Q: How does an antibody hold a surface that is strongly positive in one place and greasy in another? The target here is a MerR family DNA-binding transcriptional regulator from Myxococcales bacterium, and the binder is an antibody Fv, a heavy-chain and a light-chain variable domain.
Target sequence: MANSDSPKLTLDLDEAPRWITTAEAAQIARVTVRTVRRWISVGYIRASKPAGGRVLIDRDSLRAFIEDSAA
Starting design: VH: QVQLQQSGTELKKPGASVKISCKATGYTSTYDNMEWIKQRPGHGLEWIGEINPRNGGANYNENFKGKATFTANTSSNTVYMQLSSLTSEDSAVYYCARSNPITDETYWGQGTLVTVSA VL: DIVMTQSQKFMSTSVGDRVSVTCKASQNILNRLAWYQEKPGQSPKTLIYSATTRASGVPDRFTGSASGTDFTLTITNVQSEDLAEYFCQQLDGTPFTFGGGTKLEIK

Backbone model:
């Protein structure tokens, strides 16, 4: 499977850092940032917000969510 | 196929509360989302909110905050909506719907009629 | 809130005809749009999701299409059992708002 210049759902998740921004998650999943924020708020994916920092998404939780929902 | 079975018709007086159930049977994903929708004649369909049936995480339409409360029993694949301080404006058919949070494919319950009258 | 507009409240057609039900979103919703059919005395049934994907068991005479924020449900070879109200819903941003509905009558 060839790599691309931008994140894709499955392949780019394998190459992404463990912690990614909401914008990166939205690009990977091909949804809006508000959808990613909704997924965090209802607990579909795991996120962390260091004090004074940005919200970061656990890439592995995003993968599990996407793969289970596609099944 | 996913099937949604809702609890039966409710007749209530103003000021009371009501709790409606929605049970999913058949194939379900761990991440499927449950939604609640209000239907009144002449007012179309209103989205009340959603609940993650796995952990109870919920989002509410601002118009229904304080009116509707969602809970879930994951062991029985059942979600609940409680409506408080009932008025005649709460008389409606209430639907639960279950959706795939990635594809948005949605399955609807049969509806629960709630009637509020003095 | 994202406003979904179904400008045609009421439509009348005949068996065998082609009819189009329209829905316009107030902003880009990334084709996260569903079409539902509500027949008299029945709960809503999903016809189309993701703007163009037909739900399982739905006849191929039901077709969804999209152009920007304009969405269309097309019914070809209309049958008498297509008597229903048709609703669109966007699923891109909460609250997940509905169009006002289009009631289809069959002459």
């Amino acid at each position: 499977m060839a790599n691309s210049d931008s994140p894709k759902l499955t392949l780019d998740l394998d190459e992404a850092p463990r912690w990614i921004t909401t914008a990166e998650a939205a690009q990977i999943a091909r949804v809006t940032v508000r959808t990613v924020r909704r997924w965090i708020s209802v607990g579909y994916i795991r996120a962390s917000k260091p004090a004074g920092g940005r919200v970061l998404i656990d890439r592995d939780s995003l993968r599990a969510f996407i793969e289970d929902s596609a099944a | 196929q996913v099937q949604l079975q809702q609890s039966g018709t409710e007749l209530k007086k103003p000021g009371a509360s009501v709790k409606i159930s929605c049970k999913a049977t058949g194939y379900t994903s761990t991440y499927d989302n449950m939604e609640w929708i209000k239907q009144r004649p002449g007012h179309g369909l209103e989205w009340i909110g959603e609940i993650n049936p796995r952990n109870g995480g919920a989002n509410y339409n601002e118009n229904f905050k304080g009116k509707a409360t969602f809970t879930a029993n994951t062991s029985s694949n059942t979600v609940y909506m409680q409506l408080s301080s009932l008025t005649s404006e709460d008389s409606a058919v209430y639907y639960c719907a279950r959706s795939n949070p990635i594809t948005d494919e949605t399955y609807w319950g049969q509806g629960t009629l709630v009637t509020v009258s003095a | 809130d994202i406003v979904m507009t179904q400008s045609q409240k009421f439509m009348s057609t005949s068996v065998g005809d082609r009819v189009s039900v329209t829905c316009k979103a107030s902003q880009n919703i990334l084709n996260r749009l569903a079409w539902y059919q509500e027949k008299p005395g029945q709960s809503p049934k999903t016809l189309i999701y993701s703007a163009t994907t037909r739900a399982s068991g739905v006849p191929d005479r039901f077709t969804g299409s999209a152009s920007g924020t304009d969405f269309t449900l097309t019914i070809t070879n209309v049958q008498s059992e297509d008597l229903a109200e048709y609703f669109c819903q966007q699923l891109d941003g909460t609250p997940f708002t509905f169009g006002g509905g289009t009631k289809l009558e069959i002459k």
What does this site ask of a binder?

A: It asks for two kinds of chemistry side by side. Target R34 and R38 carry positive charge and call for acidic partners, while target W39, F65 and I66 offer a hydrophobic patch that calls for nonpolar ones. Around them lie polar groups, including T32, T35, S69 and the backbone of V42, which can take hydrogen bonds. All structures and binding outcomes discussed here are computed, not measured. Antibody residues are numbered sequentially along each chain.

In the starting model, heavy-chain E50 forms a salt bridge with target R38, and light-chain D92 forms one with target R34. Heavy-chain I102 packs on W39, F65 and S69, heavy-chain P101 on Y44 and F65, and light-chain L30 on V31 and T32.

Q: The first step pairs heavy-chain Y to R at position 31, in CDR-H1, with light-chain D to T at position 92, in CDR-L3. How does it fare?

A: It is far inferior by the score, so the starting design stays the best design so far. Before the step, Y31 packs on target Y44, F65 and D68, while D92 pairs with R34 and makes a backbone hydrogen bond to T35. The variant has no reliably predicted placement, so its new contacts can't be read. One likely factor is that threonine has no charge to offer R34, but the two replacements aren't separated here.

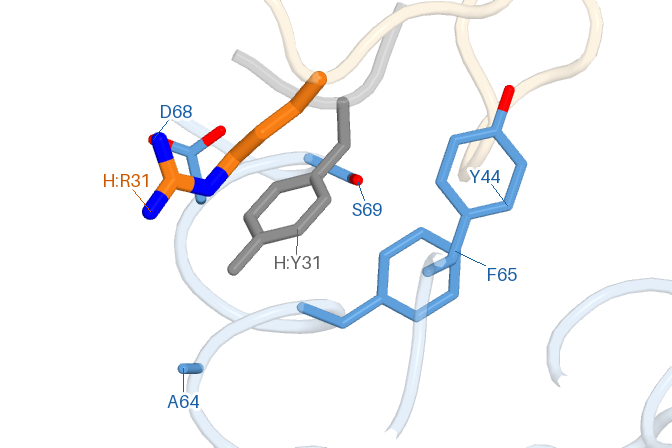
Heavy-chain Y31R laid onto the earlier design's pose, with the old side chain gray, the new one orange, and target Y44, A64, F65, D68 and S69 blue. Dashes in these pictures mark polar contacts in a single prediction; the discussion ignores those that don't recur across predictions.

Q: From the starting design again, what do heavy-chain N to M at position 33, in CDR-H1, and heavy-chain N to D at position 59, in CDR-H2, do together?

A: The pair is predicted to be strongly deleterious and is not kept. N33 hydrogen-bonds to target Y44 and packs on it; N59 makes only light contact with R38, S41 and V42. The model of the variant is too uncertain to show what replaces these contacts. Methionine's side chain can't donate a hydrogen bond as asparagine's can, which may cost the Y44 contact, though N59D could also contribute.

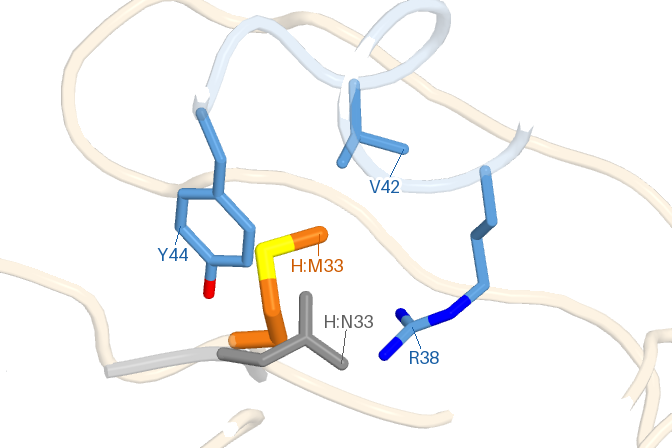
Heavy-chain N33M, shown with target R38, V42 and Y44.

Q: Next come two conservative-looking replacements: heavy-chain E to D at position 50, in CDR-H2, and light-chain L to I at position 30, in CDR-L1. Does the design tolerate them?

A: By the score this step is far inferior, and the starting design remains the reference. E50 packs on target R38 and forms a salt bridge with it; L30 packs on V31 and T32. Aspartate keeps the negative charge but is shorter, so it may reach R38 less well. Isoleucine is as hydrophobic as leucine, which makes its part harder to explain. With no dependable pose for the variant, neither idea can be checked.

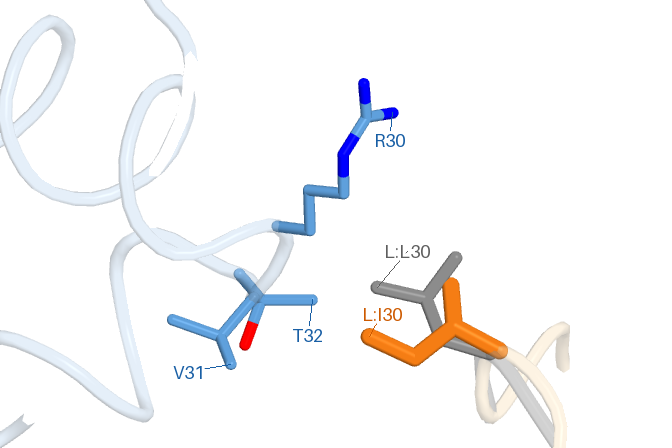
Light-chain L30I laid onto the earlier design's pose, with target R30, V31 and T32.

Q: What about heavy-chain G to T at position 57, in CDR-H2, with heavy-chain P to F at position 101, in CDR-H3?

A: Strongly deleterious is the prediction, and neither replacement is carried forward. G57 only grazes target V42, whereas P101 packs on Y44 and F65. Phenylalanine is hydrophobic but much larger than proline, so crowding is a plausible cause. The variant's binding position is unresolved, leaving that as an inference about a joint result.

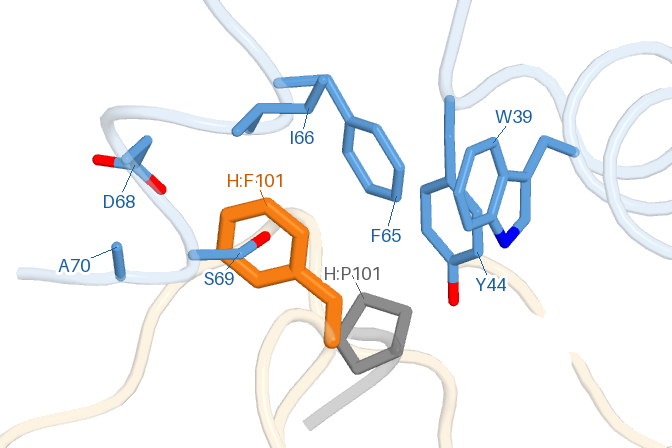
Heavy-chain P101F laid onto the earlier design's pose, with target W39, Y44, F65, I66, D68, S69 and A70.

Q: Now the light chain alone: R to K at position 32, in CDR-L1, and L to S at position 91, in CDR-L3. What follows?

A: This step is superior by the score, and both replacements enter the best design so far. R32 had hydrogen-bonded to target T35 while sitting close to the like-charged R38. K32 touches T35 only lightly, and so does S91, where L91 had no steady contact.

Elsewhere, heavy-chain P101 gains a backbone hydrogen bond to W39, and light-chain D92 adds a hydrogen bond to T32 and packs on it. Heavy-chain T30 loses its backbone bond to D68. Easing the crowding of like charges near R38 may help, but the contacts don't show which replacement matters more.

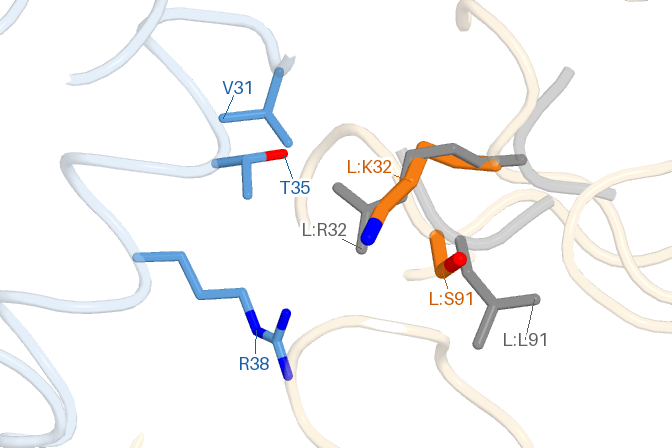
Light-chain R32K and L91S, shown with target V31, T35 and R38.

Q: Building on K32 and S91, how do heavy-chain G to L at position 57 and light-chain D to T at position 92 score?

A: Far inferior, so K32 and S91 stand without them. D92 now bonds to both T32 and T35 as well as pairing with R34, while G57 still only brushes V42. No confident arrangement emerges for the variant. Losing the negative charge opposite R34 is again a reasonable suspect, but this pair can't rule out a contribution from L57.

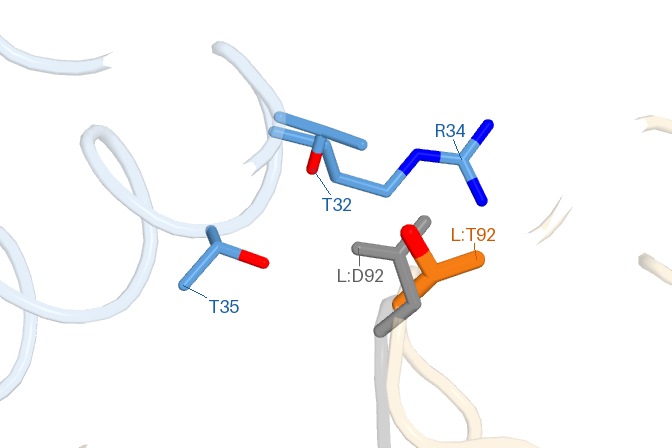
Light-chain D92T, shown with target T32, R34 and T35.

Q: Suppose heavy-chain N33 becomes H and light-chain L30 becomes Y. Is that better tolerated?

A: The step is predicted to be deleterious, though not severely, and the best design so far is unchanged. H33 keeps both the hydrogen bond to target Y44 and the packing on it. Y30 still packs on T32 but no longer on V31.

Heavy-chain T30 regains its backbone bond to D68. Against that, heavy-chain N59 stops packing on V42, light-chain N28 loses a backbone bond to R34, and D92 loses a hydrogen bond to T35. Tyrosine's extra bulk may disturb the light-chain side, but the pair doesn't prove it.

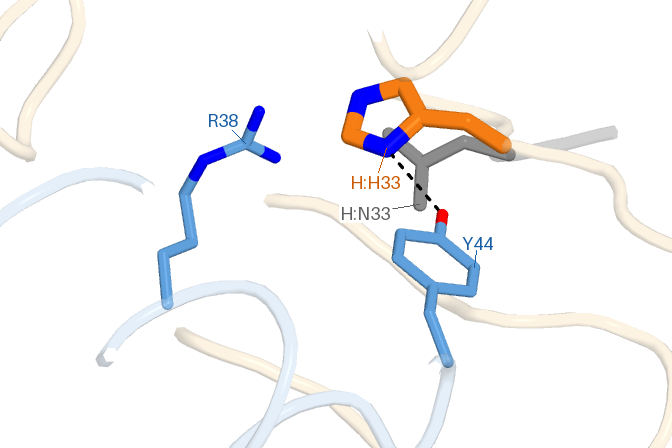
Heavy-chain N33H, shown with target R38 and Y44.

Q: And if heavy-chain Y31 becomes S while light-chain L30 becomes D?

A: That is inferior by the score, and both original residues stay. Y31 packs on Y44, F65 and D68; S31 packs on F65 and S69 instead. L30 had packed on V31 and T32, but D30 makes only slight contact with T32.

Heavy-chain N55 gains a hydrogen bond to the backbone of G43, while N59 loses its bond to S41 and D92 loses its bonds to T35. Both replacements give up nonpolar surface, which probably weakens the predicted packing.

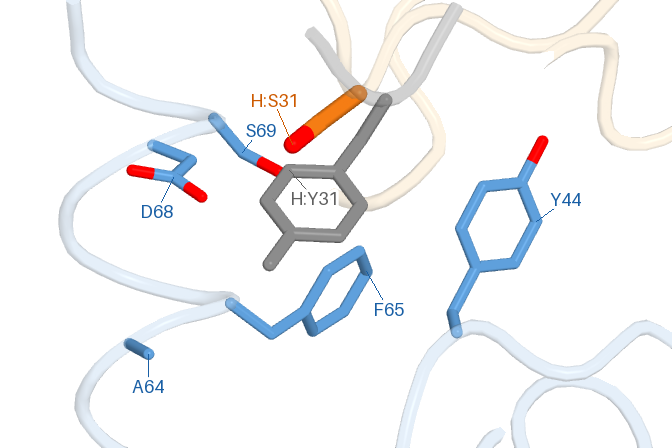
Heavy-chain Y31S, shown with target Y44, A64, F65, D68 and S69.

Q: Two CDR-L3 replacements follow: light-chain D to Q at position 92 and T to E at position 94. What do the predictions say?

A: They put this pair far below the best design so far, which is retained. D92 holds R34 through charge and T32 and T35 through hydrogen bonds; T94 packs on R38. The variant's pose can't be trusted, so the replacements' contacts are unknown. Glutamine is polar but uncharged and can't replace the salt bridge to R34. Charge alone gives no obvious objection to E94 near R38, so its part is unclear.

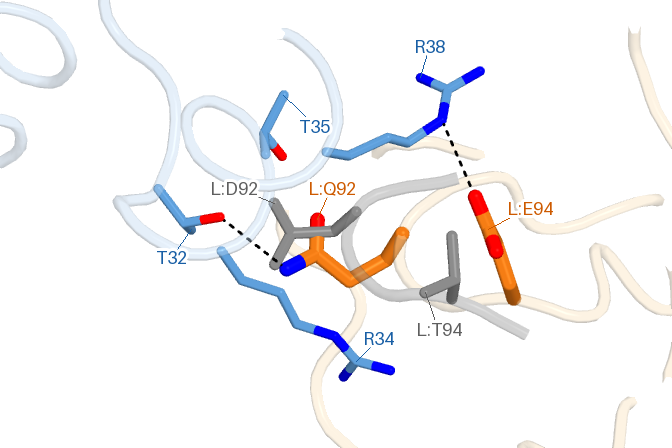
Light-chain D92Q and T94E, shown with target T32, R34, T35 and R38.

Q: What happens with heavy-chain I to F at position 102, in CDR-H3, and light-chain L to E at position 30?

A: The combination is predicted to be strongly deleterious and is set aside. I102 packs on the target's W39, F65, I66 and S69, and L30 on V31 and T32. No reliable interface is predicted for the variant. Phenylalanine may be too bulky for the space isoleucine fills, and glutamate replaces a nonpolar side chain with a charged one; either could contribute.

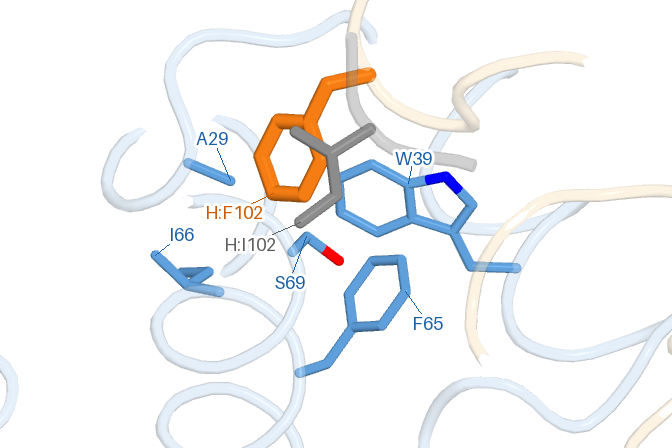
Heavy-chain I102F, shown with target A29, W39, F65, I66 and S69.

Q: Tryptophan now goes in at two places, replacing heavy-chain P101 and light-chain L30. Does the added aromatic surface pay off?

A: No, the step is far inferior by the score, and P101 and L30 remain. P101 makes a backbone hydrogen bond to W39 and packs on Y44 and F65, while L30 packs on V31 and T32. The model doesn't settle on a credible pose for the double variant. Tryptophan's size is a likely difficulty, but the result can't be assigned to one chain.

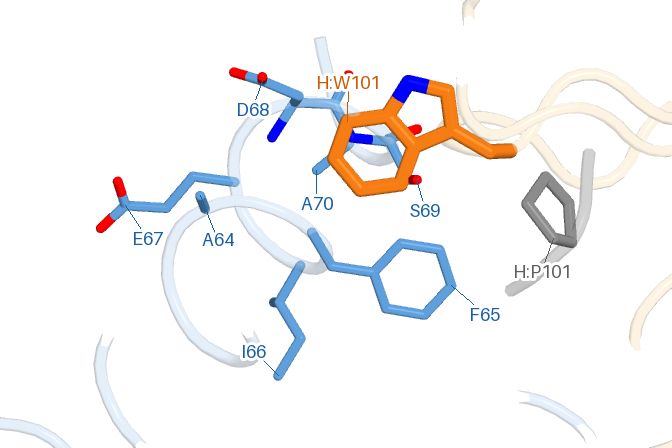
Heavy-chain P101W laid onto the earlier design's pose, with target A64, F65, I66, E67, D68, S69 and A70.

Q: How about light-chain L to V at position 30 with light-chain D to E at position 92?

A: Predicted to be neutral, this step does not displace the best design so far. V30 packs on T32 but drops V31. E92 keeps a hydrogen bond to T32 and packs there, but loses the bonds to T35 and the salt bridge with R34. Light-chain N28 also loses its backbone bond to R34.

On the heavy chain, T30 gains a backbone bond to D68, and N52 and N55 each gain a hydrogen bond to the backbone of G43. These gains may offset the losses.

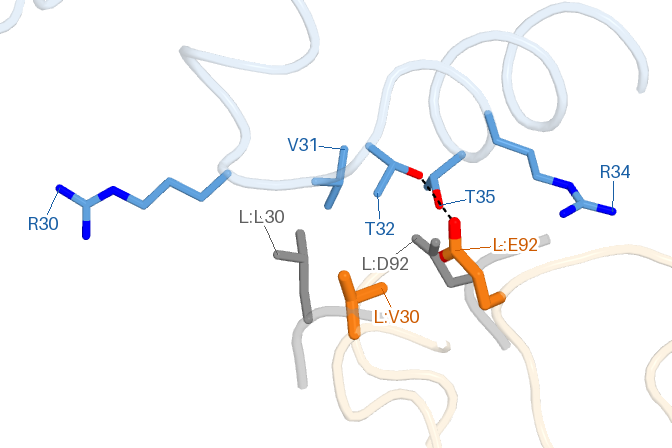
Light-chain D92E and L30V, shown with target R30, V31, T32, R34 and T35.

Q: Consider heavy-chain N to T at position 33 and light-chain F to I at position 96, in CDR-L3. Where does that pair land?

A: It is superior by the score, so T33 and I96 join K32 and S91. T33 keeps the hydrogen bond to target Y44 and the packing on it, and adds a backbone hydrogen bond to the same residue. I96 still packs on R38, as F96 did.

Nearby, heavy-chain Y31 gains a backbone bond to Y44, N55 gains a bond to the backbone of G43, and light-chain I2 packs on R34. Threonine is smaller than asparagine yet still polar, which may suit the space beside Y44. The share owed to I96 is unknown.

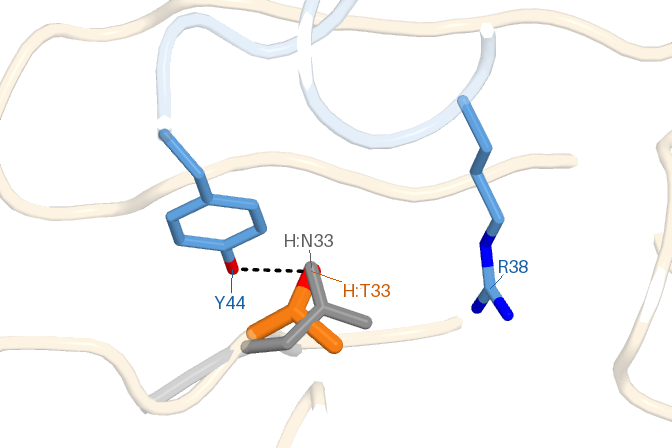
Heavy-chain N33T, shown with target R38 and Y44.

Q: With those four in place, what do heavy-chain G to L at position 57 and heavy-chain I to L at position 102 do?

A: The step is predicted to be beneficial, and L57 and L102 are carried forward. L57 packs on target V42, where G57 had only brushed it. L102 keeps the contacts with W39, F65, I66 and S69 and adds A70. Heavy-chain N55 moves its hydrogen bond from the backbone of G43 to that of V42. More nonpolar contact is the likely benefit, though the two leucines arrive together.

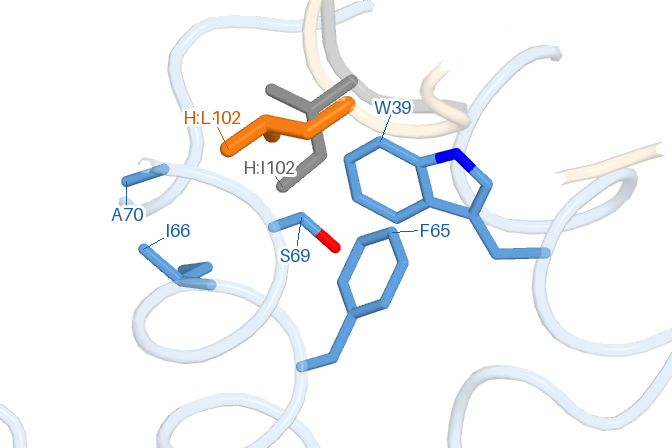
Heavy-chain I102L, shown with target W39, F65, I66, S69 and A70.

Q: Would aromatic side chains do more, with heavy-chain L to F at position 57 and light-chain S to Y at position 91?

A: They are predicted to be strongly deleterious, and the leucine and serine stay. The direct contacts survive: F57 packs on V42, and Y91 keeps the backbone hydrogen bond to R38 that S91 makes. The losses lie elsewhere, as heavy-chain L102 no longer packs on F65 or I66, and light-chain I2 leaves R34. The larger side chains may push the surrounding interface out of place.

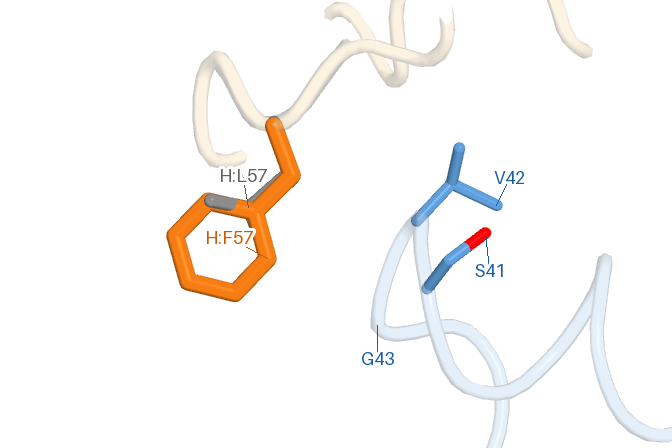
Heavy-chain L57F, shown with target S41, V42 and G43.

Q: What if heavy-chain A58, in CDR-H2, becomes V and light-chain D92 becomes T?

A: By the score the result is far inferior, and the best design so far holds. V58 makes slight contact with S41 and V42, little more than A58 made with V42. T92 keeps hydrogen bonds to T32 and T35, but loses the salt bridge with R34 and the packing on T32 and R34. Light-chain N28 also loses its backbone bond to R34. The missing charge at position 92 is the clearest change, so it probably accounts for much of the drop.

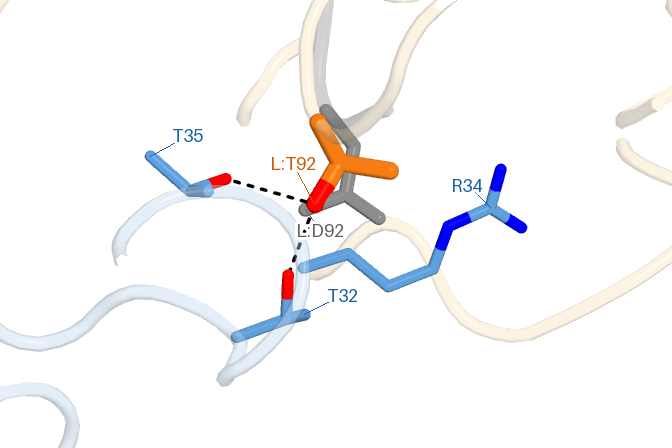
Light-chain D92T, shown with target T32, R34 and T35.

Q: Does heavy-chain Y to R at position 31 behave differently alongside heavy-chain L to G at position 57?

A: This pair is predicted to be neutral, so Y31 and L57 are kept. R31 retains the backbone hydrogen bond to Y44 and the packing on D68, and adds a salt bridge with D68. G57 gives up the packing on V42, while N55 gains a hydrogen bond to the backbone of G43. The new charge pairing may balance the lost nonpolar contact, but two small effects would look the same.

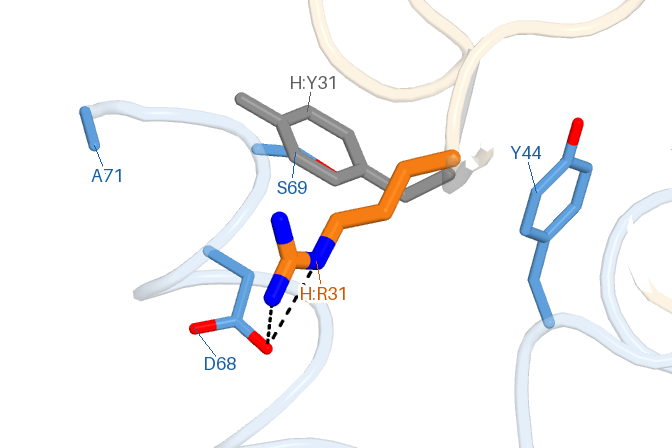
Heavy-chain Y31R, shown with target Y44, D68, S69 and A71.

Q: And heavy-chain N to T at position 55, in CDR-H2, with light-chain D to E at position 92?

A: Far inferior by the score, this step leaves the best design so far as it was. T55 keeps the hydrogen bond to the backbone of V42 and packs on G43. E92 holds on to T32 but loses T35 and the salt bridge with R34. Heavy-chain E35 also loses its salt bridge with R38, and light-chain I2 and Q27 lose their contacts with R34. Glutamate has the same charge as aspartate but is longer, which may place it poorly here.

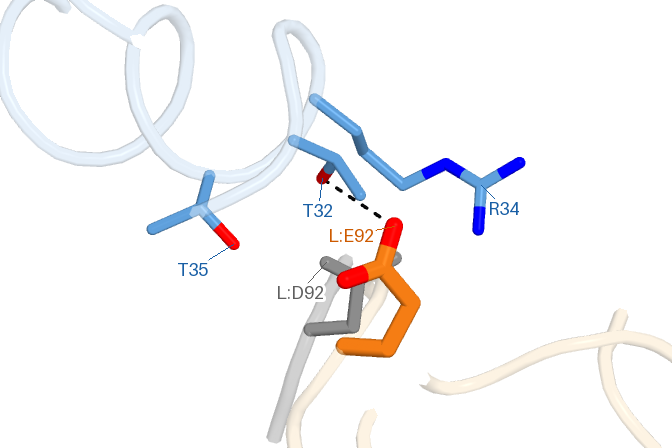
Light-chain D92E, shown with target T32, R34 and T35.

Q: Which design is the overall best, then?

A: It is the one carrying heavy-chain T33, L57 and L102 with light-chain K32, S91 and I96. It is far superior to the start by the score, and its predicted interface is held with moderate confidence.
Final design: VH: QVQLQQSGTELKKPGASVKISCKATGYTSTYDTMEWIKQRPGHGLEWIGEINPRNGLANYNENFKGKATFTANTSSNTVYMQLSSLTSEDSAVYYCARSNPLTDETYWGQGTLVTVSA VL: DIVMTQSQKFMSTSVGDRVSVTCKASQNILNKLAWYQEKPGQSPKTLIYSATTRASGVPDRFTGSASGTDFTLTITNVQSEDLAEYFCQQSDGTPITFGGGTKLEIK

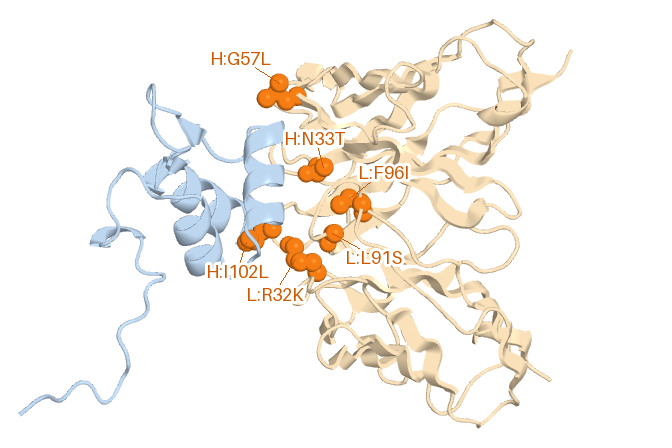
The whole final complex, with the target pale blue, the binder pale orange, and the side chains that differ from the start as orange spheres.

Q: What does this target want from a binder?

A: The predictions favor acids facing its arginines. Light-chain position 92 is the clearest case: D pairs with R34 and bonds to T32 and T35, and every step that puts T or Q there is far inferior, whatever its partner. E is neutral in one pair and far inferior in another, so charge alone isn't enough. For R38, the final model uses heavy-chain E35, E50 and D104. Keeping E50 is the cautious choice, since the step that shortens it to D fares badly, though L30I came with it.

The hydrophobic patch favors a compact, nonpolar CDR-H3. Position 102 does well with L on W39, F65, I66 and A70, and P101 is best left alone. F at 102, and F or W at 101, all appear in far inferior steps, although each had a partner. Light-chain L30 also looks worth keeping: none of its replacements is in a superior step, and only V is in a neutral one.

Beside Y44, heavy-chain position 33 favors a small polar residue such as T. H makes similar contacts in an inferior pair, so contacts alone don't settle the choice. Position 57 can take L against V42, but its separate benefit is unproven, because a return to G alongside Y31R is neutral. Position 31 accepts Y, and perhaps R near D68.

On the light chain, K32, S91 and I96 belong to superior pairs, without proof of what each adds. What to avoid, on these predictions, is losing the acid opposite R34 or forcing large aromatic side chains into places that smaller ones already fill.